Antibody Fv designs against the plasmid stabilization system protein ParE

The target is ParE from Actinomyces ruminicola: MYQVVVLQSVRKTMSAINAQLINELNAPEAADRLTEAIIRTVDSLSTMPYRHPVYRPSRSLRHEYRYARARSHLVFYRIDQAEQVVTVTHIVHSSRDLDSHLD

The starting Fv, with its heavy and light chains each numbered sequentially: VH: EVQLLESGGGVVQPGGSLRLSCAASGFTLSSYEMNWVRQAPGRGLEWVSAIEASGGNTYYADSVKGRFTISRDNSKNTLYLQMNSLRAEDTAVYYCAKEPEIGYSGGEDIDSTYWGQGTLVTVSS VL: DIVMTQSPLSLPVTPGEPASISCRSSQSLLGSDGGSSVDWYLQKPGQSPQLLIYLISIRASGVPDRFSGSGSGTDFTLKISRVEAEDVGVYYCMQIGYDSDTFGQGTRLEIK

A model of the two together, with the target as the first chain:
């Protein structure tokens, strides 16, 4: 069973997405639905984290990233098998240029 | 193996009620968002309702709000749709569906989108 | 609820030729921090729907690379580079990311 670590930048991204849905789009129920999906997806990475696809970039990245779906977003993470740690590194909307976000 | 098995469909008069059941096996139902989707005969798909994995919130299409209630029983691993004040336009095959999930690439999927075979509800006088 | 409008509703295609299906939303689906997106499903005759493309452009596992998706704002497209007989069925787009989900009306793909 892996320990799941969420980067502080990811926590900020979750807050920004939530604030946009509530304040700009007047969609608090959509914010609730997305937030629950993201938290559940992140928590699920403690078991069998290799089950999700490896991201295949158009350019070399410093790390191998895997991704899981949470509704309209992708949750990116890395696995450190030696330490038994999963690090959640990014939450990205699917329409974004993923290569530019994963540095 | 993941399976979803709907039941409880039938013929009912307008204004009547039905409760649909969806028995899940091969996965823990409370770990996923679960959905009801319907398809009227010869028509397209219509999303009806969802329940969060936590069970904290439920969501409904405008066409069914106030009339339908999604729920589940975790001890039976079973999803429900209580349908009240039924109308002719509610006539459809009703599917339960596990939310989409992305499985292991390059091998056999361990998770994907799963739908049941559906149960027919007919609302007619 | 967001309305998704597909065109065409009927699409006869000669095997080996390309096909294109469009889907338009009644509101702009916010692509960046707004949280909405589009999935594509195929319902083959006598079967339950299956996921083809999720999140605009990502193929589901086991889906051939002749299928591709694209789009932004209000306009989304599913393309098949070379239609095969096994591709017959009804294709649906579905918006996600709001509190309710909505399907398009479906596009029936048939072999000429």
């Amino acid at each position: 069973m892996y320990q799941v670590v969420v980067l502080q930048s990811v926590r900020k991204t979750m807050s920004a997405i939530n604030a946009q849905l509530i304040n700009e789009l007047n969609a608090p129920e959509a914010a609730d639905r997305l937030t629950e999906a993201i938290i559940r997806t992140v928590d699920s990475l403690s078991t069998m984290p290799y089950r999700h696809p490896v991201y295949r970039p158009s350019r070399s990245l410093r790390h191998e990233y895997r991704y899981a779906r949470a509704r309209s977003h992708l949750v990116f993470y890395r696995i450190d098998q030696a330490e038994q740690v999963v690090t959640v590194t990014h939450i990205v909307h699917s329409s974004r240029d993923l290569d530019s976000h994963l540095d | 193996e993941v399976q979803l098995l709907e039941s409880g469909g039938g013929v009912v008069q307008p204004g009547g009620s039905l409760r649909l059941s969806c028995a899940a096996s091969g996965f823990t139902l409370s770990s996923y968002e679960m959905n009801w989707v319907r398809q009227a005969p010869g028509r397209g798909l219509e999303w009806v309702s969802a329940i969060e994995a936590s069970g904290g919130n439920t969501y409904y299409a405008d066409s069914v709000k106030g009339r339908f209630t999604i729920s589940r029983d975790n001890s039976k691993n079973t999803l429900y749709l209580q349908m009240n004040s039924l109308r002719a336009e509610d006539t459809a095959v009703y599917y339960c569906a596990k939310e989409p999930e992305i499985g292991y690439s390059g091998g056999e999927d361990i998770d994907s989108t799963y739908w049941g075979q559906g149960t027919l509800v007919t609302v007619s006088s | 609820d967001i309305v998704m409008t597909q065109s065409p509703l009927s699409l006869p295609v000669t095997p080996g030729e390309p096909a294109s299906i469009s889907c338009r939303s009644s509101q702009s689906l916010l692509g960046s921090d707004g949280g909405s997106s589009v999935d594509w499903y195929l319902q083959k005759p006598g079967q339950s729907p299956q996921l083809l493309i999720y999140l605009i452009s990502i193929r589901a596992s086991g889906v051939p690379d002749r299928f591709s998706g694209s789009g932004s704002g209000t306009d989304f497209t599913l393309k098949i580079s070379r239609v095969e007989a096994e591709d017959v069925g009804v294709y649906y787009c579905m918006q996600i990311g709001y509190d309710s989900d909505t399907f398009g009306q479906g596009t029936r793909l048939e072999i000429k």

All structures and binding outcomes here are predictions, with no measured affinities behind them.

The first design makes heavy Gly103Pro, and predicted binding is much weaker. This CDR-H3 glycine only grazes target Arg51, His52 and Pro53, but its neighbors, heavy Ile102 and Tyr104, hydrogen bond to that stretch through their backbones. Proline may restrict the loop shape they need, though the variant has no reliable pose to show it.

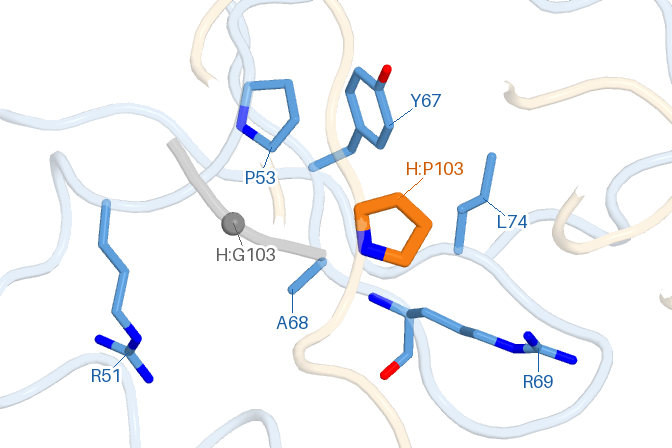
Heavy Gly103Pro near target Arg51, Pro53 and Arg69, with the old side chain gray, the new one orange and target residues blue. In every panel, a dashed line is a polar contact in that particular model; the text goes by what most predictions agree on, which may be fewer bonds.

Heavy Gly107Asp with light Asp33Arg gives a far poorer predicted binder. In the parent, heavy Gly107 makes no lasting contact, while light Asp33 in CDR-L1 rests against target Gln20. An arginine there could be repelled by nearby target Arg96, but the docking becomes uncertain and the two effects cannot be separated.

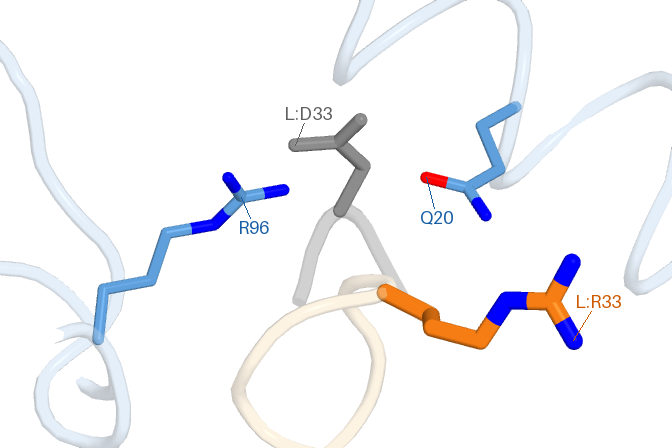
Light Asp33Arg with target Gln20 and Arg96.

The next design combines heavy Gly103Thr and Ser105Asn with light Asp33Ser and Ile58Ala. The modelled interface deteriorates sharply, leaving no dependable pose. The heavy substitutions add bulk where CDR-H3 skims target Arg51, and the light ones shorten side chains that lie against target Gln20 and Leu74. Either crowding or lost packing could be responsible.

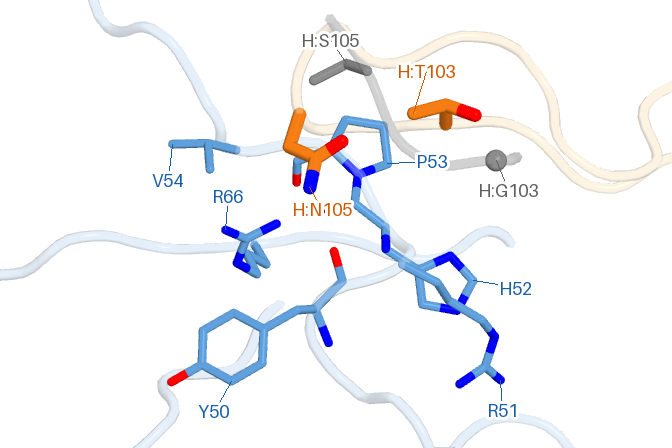
Heavy Ser105Asn and Gly103Thr beside target Arg51, His52 and Pro53.

With light Ser100Thr, predicted binding is essentially unchanged. Serine and threonine both just brush target Arg33 from CDR-L3, so the added methyl seems to have little to do. Light Ile56 picks up packing against target Ser95 without evident benefit, and the starting Fv remains the parent.

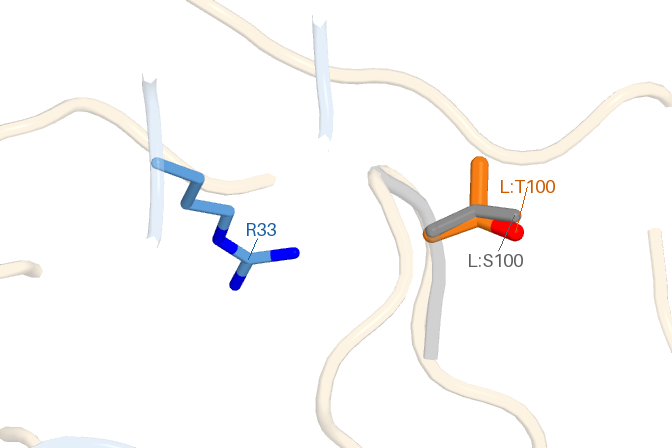
Light Ser100Thr beside target Arg33.

Light Ser37Tyr is predicted to weaken binding greatly. The CDR-L1 serine fits against target Ser72 and hydrogen bonds to Ser94. Tyrosine keeps a hydroxyl but holds it at the end of a large ring, probably too large for this space, and the model no longer settles on a placement.

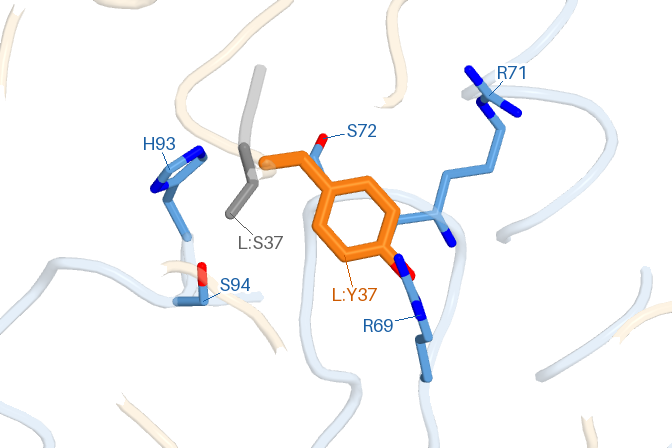
Light Ser37Tyr among target Ser72, His93 and Ser94.

Heavy Ser105Gly, Gly107Asp, Glu108Ser and Ser112Gly go in together, all in CDR-H3, and the modelled interface improves. Heavy Ser105 only skimmed target Arg51, whereas the glycine also comes near Tyr50, His52 and Arg66. The other three positions have no persistent contact before or after, and light Ile56 again packs against target Ser95. A more pliable loop may lie closer to the target, but no one substitution can be credited. This design becomes the parent.

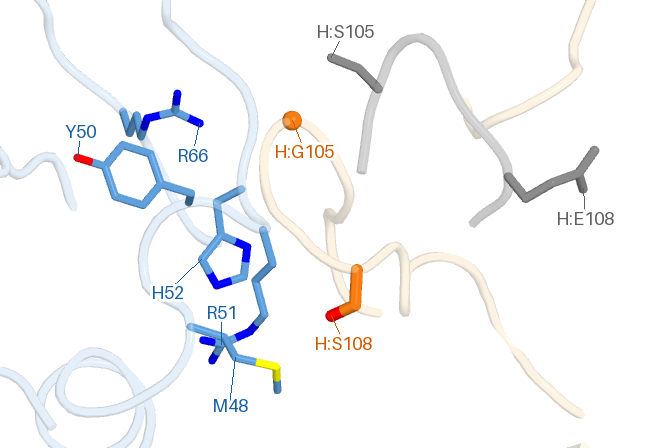
Heavy Ser105Gly and Glu108Ser near target Tyr50, Arg51, His52 and Arg66.

Predicted binding after light Ser32Val and Ser100Asp is weaker. Light Val32 forms a backbone hydrogen bond to target Gln20, which the serine only approached, while light Asp100 loses the faint contact with target Arg33. The cost appears to fall on their neighbors: light Asp33 loses the salt bridge it makes to target Arg96 in the parent, and light Tyr98 its backbone hydrogen bond to target Arg71.

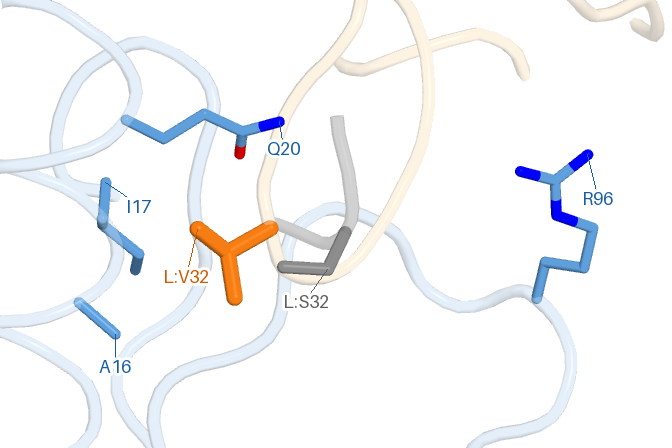
Light Ser32Val near target Gln20 and Arg96.

Pairing light Leu55Ile with Tyr98Asp makes the modelled interaction much weaker, with no trustworthy pose. Light Leu55 in CDR-L2 nestles among target Arg69, Ser72, Leu74 and Ser94, where even an isomer that branches closer to the backbone may fit badly. Light Tyr98 rests on target Ala27 and bonds to Arg71 through its backbone, and aspartate would offer less packing surface. Either could matter.

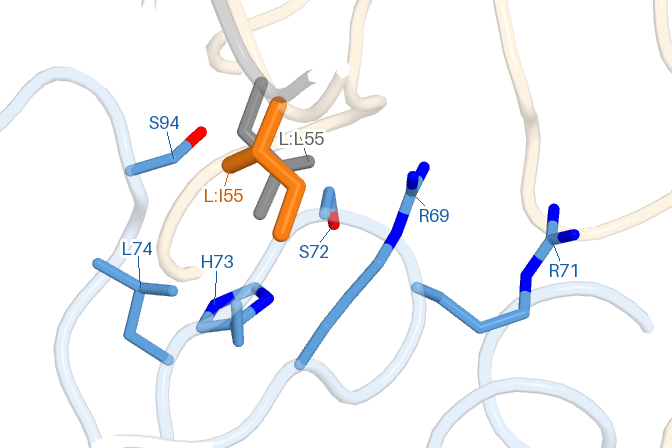
Light Leu55Ile among target Arg69, Ser72, Leu74 and Ser94.

Heavy Ala53Trp plus light Asp99Ile is a much poorer predicted binder. Light Ile99 removes a like-charge pairing with target Glu29, adds packing on Ala30 and keeps the backbone bond to Arg33. In CDR-H2, heavy Trp53 still touches target Arg40, but the backbone hydrogen bonds from heavy positions 53 and 54 to target Glu36 disappear, as does the one from light Gly35 to target Ser72. The large ring may push CDR-H2 off the helix, though it is not tested alone.

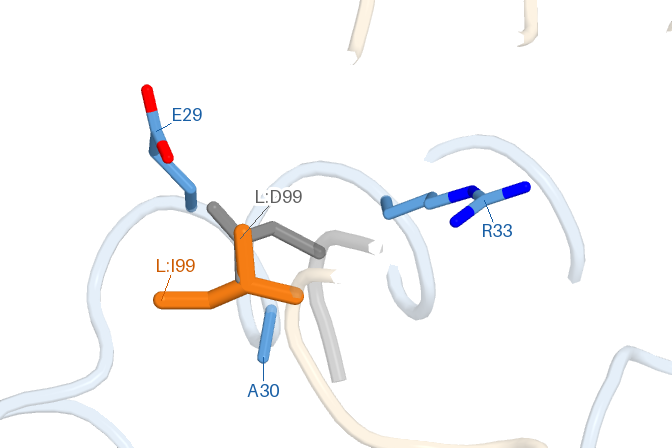
Light Asp99Ile beside target Glu29, Ala30 and Arg33.

Heavy Pro100Tyr and Gly106Pro, with light Ser36Arg and Tyr98Glu, are predicted to weaken binding considerably. Heavy Tyr100 packs against target Arg69, which the proline only grazed, and light Arg36 keeps the backbone bond to target His93. However, heavy Pro106 loses glancing contacts with target Tyr50 and Arg66, and light Glu98 gives up both the packing on target Ala27 and the bond to Arg71. Heavy Ile102 also leaves target Arg69, and light Asp33 and Ile56 leave target Arg96 and Ser95, suggesting a widespread loosening.

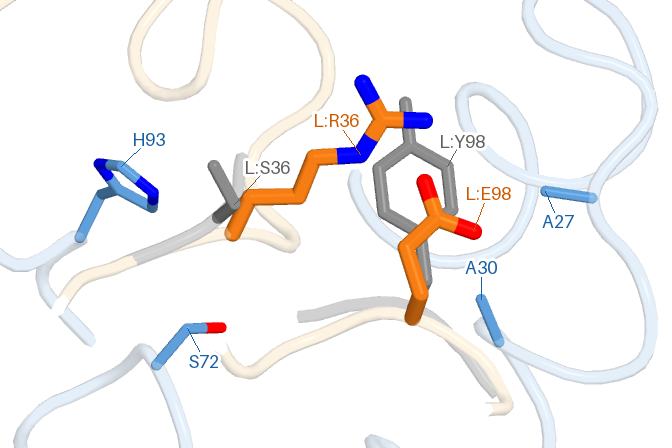
Light Tyr98Glu and Ser36Arg with target Ala27, Ala30, Ser72 and His93.

Light Ile56Thr follows, and the modelled interface deteriorates. Isoleucine packs against target Ser95, while the smaller, polar threonine makes no lasting contact. Light Gly35 and Ser36 also lose backbone hydrogen bonds to target Ser72 and His93, so this CDR-L2 side chain may help hold CDR-L1 in position.

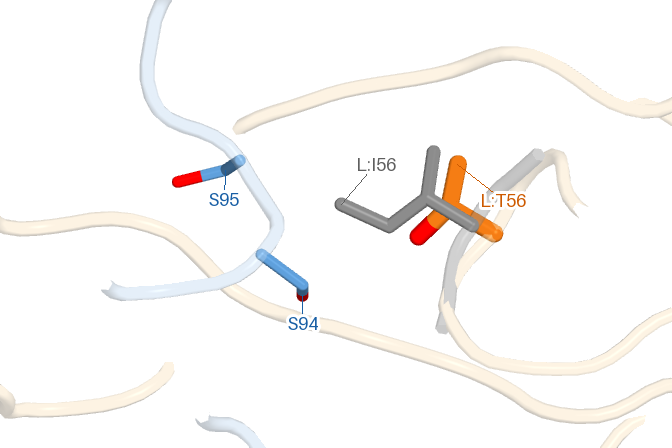
Light Ile56Thr near target Ser94 and Ser95.

With heavy Ser31Trp and Ser54Thr and light Gly35Asn and Asp101Ser, predicted binding is far weaker and the pose is unresolved. In the parent, heavy Ser31 grazes target Arg40, the heavy Ser54 backbone bonds to target Glu36, and the light Gly35 backbone bonds to target Ser72 and His93. All three gain bulk. Serine at light 101 also cannot replace the aspartate's salt bridges with target Arg33 and Arg71, a plausible cost that is not isolated here.

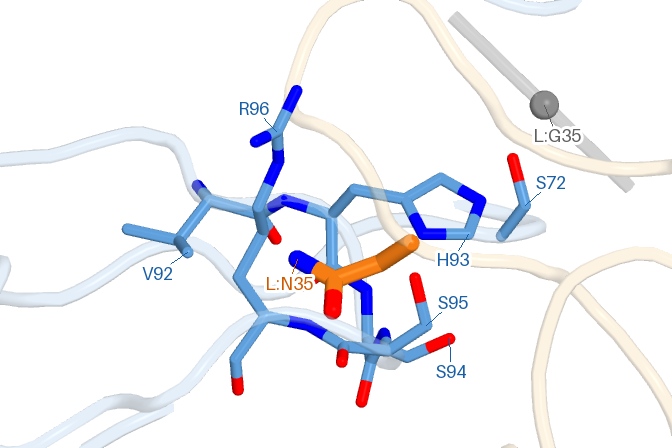
Light Gly35Asn beside target Ser72, His93 and Arg96.

Heavy Glu52Asp and Tyr104Gly come next, and the modelled interaction gets stronger. The shorter acid still lies against target Glu36, so the like-charge pairing persists. Heavy position 104 loses its backbone bond to target Arg51, and heavy Ser54 its bond to target Glu36, while heavy Asp107 gains packing on target Tyr50. These contacts do not readily explain the gain, although a further glycine may let CDR-H3 settle differently. Both substitutions carry into the new parent.

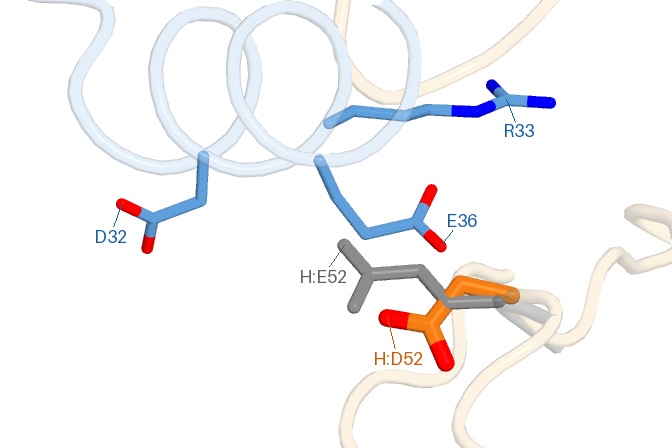
Heavy Glu52Asp near target Asp32, Arg33 and Glu36.

Light Asp33Arg, this time alone, makes predicted binding much weaker. The parent's aspartate forms a salt bridge with target Arg96 and a backbone hydrogen bond to His73. Reversing the charge presumably turns attraction into repulsion, and no convincing pose emerges. The earlier designs that replace this aspartate are consistent with a preference for an acid here.

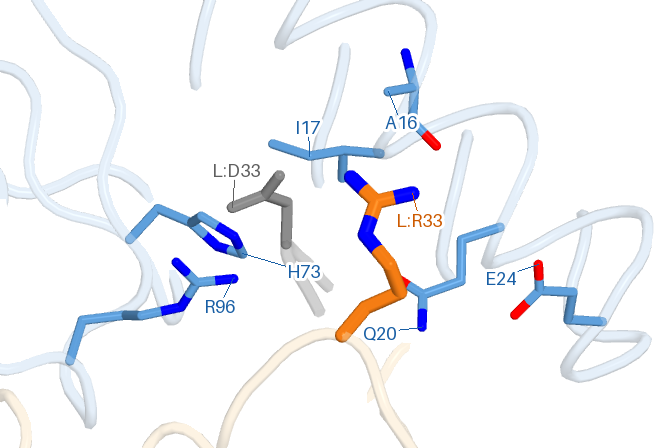
Light Asp33Arg among target Gln20, His73 and Arg96.

Combining heavy Glu99Ala and Gly105Glu with light Gly34Ser and Ile96Trp yields a far poorer predicted binder, whose placement is uncertain. Alanine cannot keep the salt bridge from heavy Glu99 to target Arg40. Both glycines approach closely enough to bond through their backbones, heavy Gly105 to target Arg51 and Arg66 and light Gly34 to target Gln20 and His93, so side chains may crowd them. Tryptophan also enlarges the residue packed against target Arg71. Any of these could contribute.

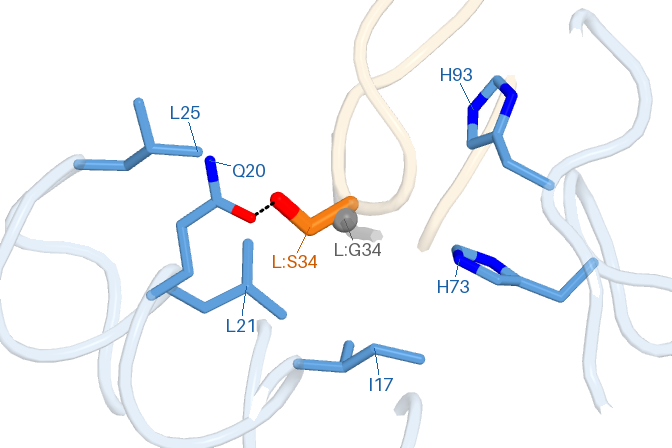
Light Gly34Ser near target Gln20, His73 and His93.

Under light Ile96Thr, the modelled interface deteriorates greatly. The CDR-L3 isoleucine packs against target Arg71, whereas threonine only skims Arg69, Arg71 and Ser72. Heavy Ile102 gains contact with target Ala68, and heavy Asp107 leaves target Tyr50. Arginine has a sizeable nonpolar stem, which probably needs the hydrophobic support that isoleucine gives it.

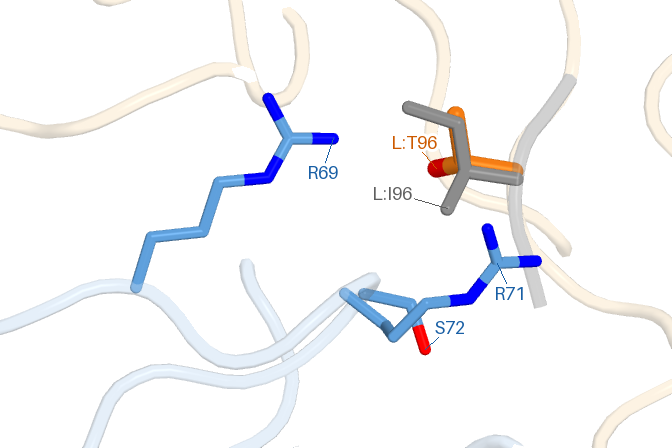
Light Ile96Thr beside target Arg69, Arg71 and Ser72.

Heavy Ile110Glu is predicted to strengthen binding. Neither side chain stays in contact with the target, so the effect seems indirect, through loop shape or added negative charge facing an arginine-rich surface. CDR-H3 rearranges: heavy Pro100 packs on target Arg69, heavy Ser108 packs on target His52, and the backbone bond to target Arg51 passes from heavy Gly105 to Gly104. Heavy Asp107 loses its packing on target Tyr50. The substitution is kept.

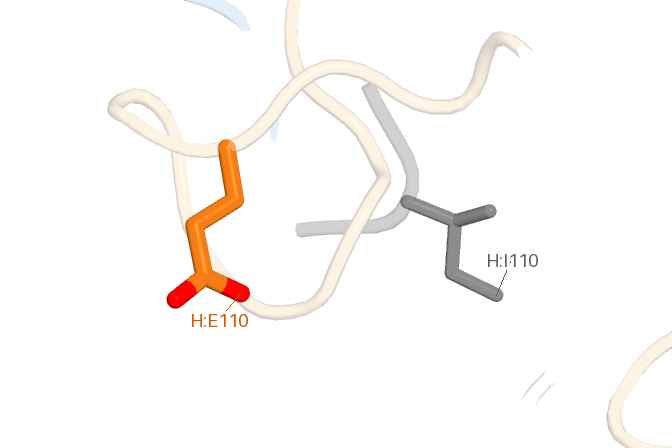
Heavy Ile110Glu, with no target residue close enough to draw.

This design is the best overall, with a confidently modelled interface and much stronger predicted binding than the start. It carries heavy Glu52Asp, Tyr104Gly, Ser105Gly, Gly107Asp, Glu108Ser, Ile110Glu and Ser112Gly, and an unchanged light chain.

Final sequence: VH: EVQLLESGGGVVQPGGSLRLSCAASGFTLSSYEMNWVRQAPGRGLEWVSAIDASGGNTYYADSVKGRFTISRDNSKNTLYLQMNSLRAEDTAVYYCAKEPEIGGGGDSDEDGTYWGQGTLVTVSS VL: DIVMTQSPLSLPVTPGEPASISCRSSQSLLGSDGGSSVDWYLQKPGQSPQLLIYLISIRASGVPDRFSGSGSGTDFTLKISRVEAEDVGVYYCMQIGYDSDTFGQGTRLEIK

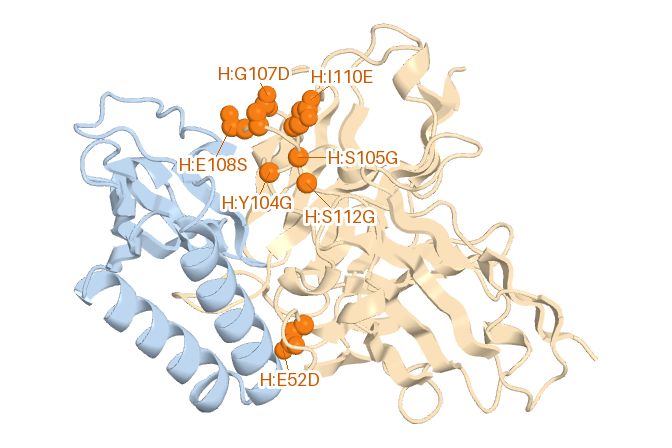
The final complex, with the target pale blue, the binder pale orange and side chains that differ from the start as orange spheres.

The predictions favor a binder that meets ParE's arginines with acids. Heavy Glu33 and light Asp101 pair with target Arg33 and Arg71, heavy Glu99 with Arg40, heavy Glu101 with Arg51, light Asp39 with Arg69, and light Asp33 with Arg96. Only the last is tested by a lone substitution. Aliphatic side chains supply the packing: light Ile96 on target Arg71, light Ile56 on Ser95, light Leu55 and Ile58 on Leu74, and heavy Ile102 on Pro53, Tyr67 and Arg69.

Small residues appear to suit the places where backbone does the binding, namely light 34 to 37 beside target Ser72 and His93, heavy 53 beside target Glu36, and a glycine-rich CDR-H3 along target Arg51 to Pro53. The clearest things to avoid, judging by the modelled single substitutions, are proline at heavy 103, arginine at light 33, a bulky ring at light 37, and a small polar residue in place of isoleucine at light 56 or 96.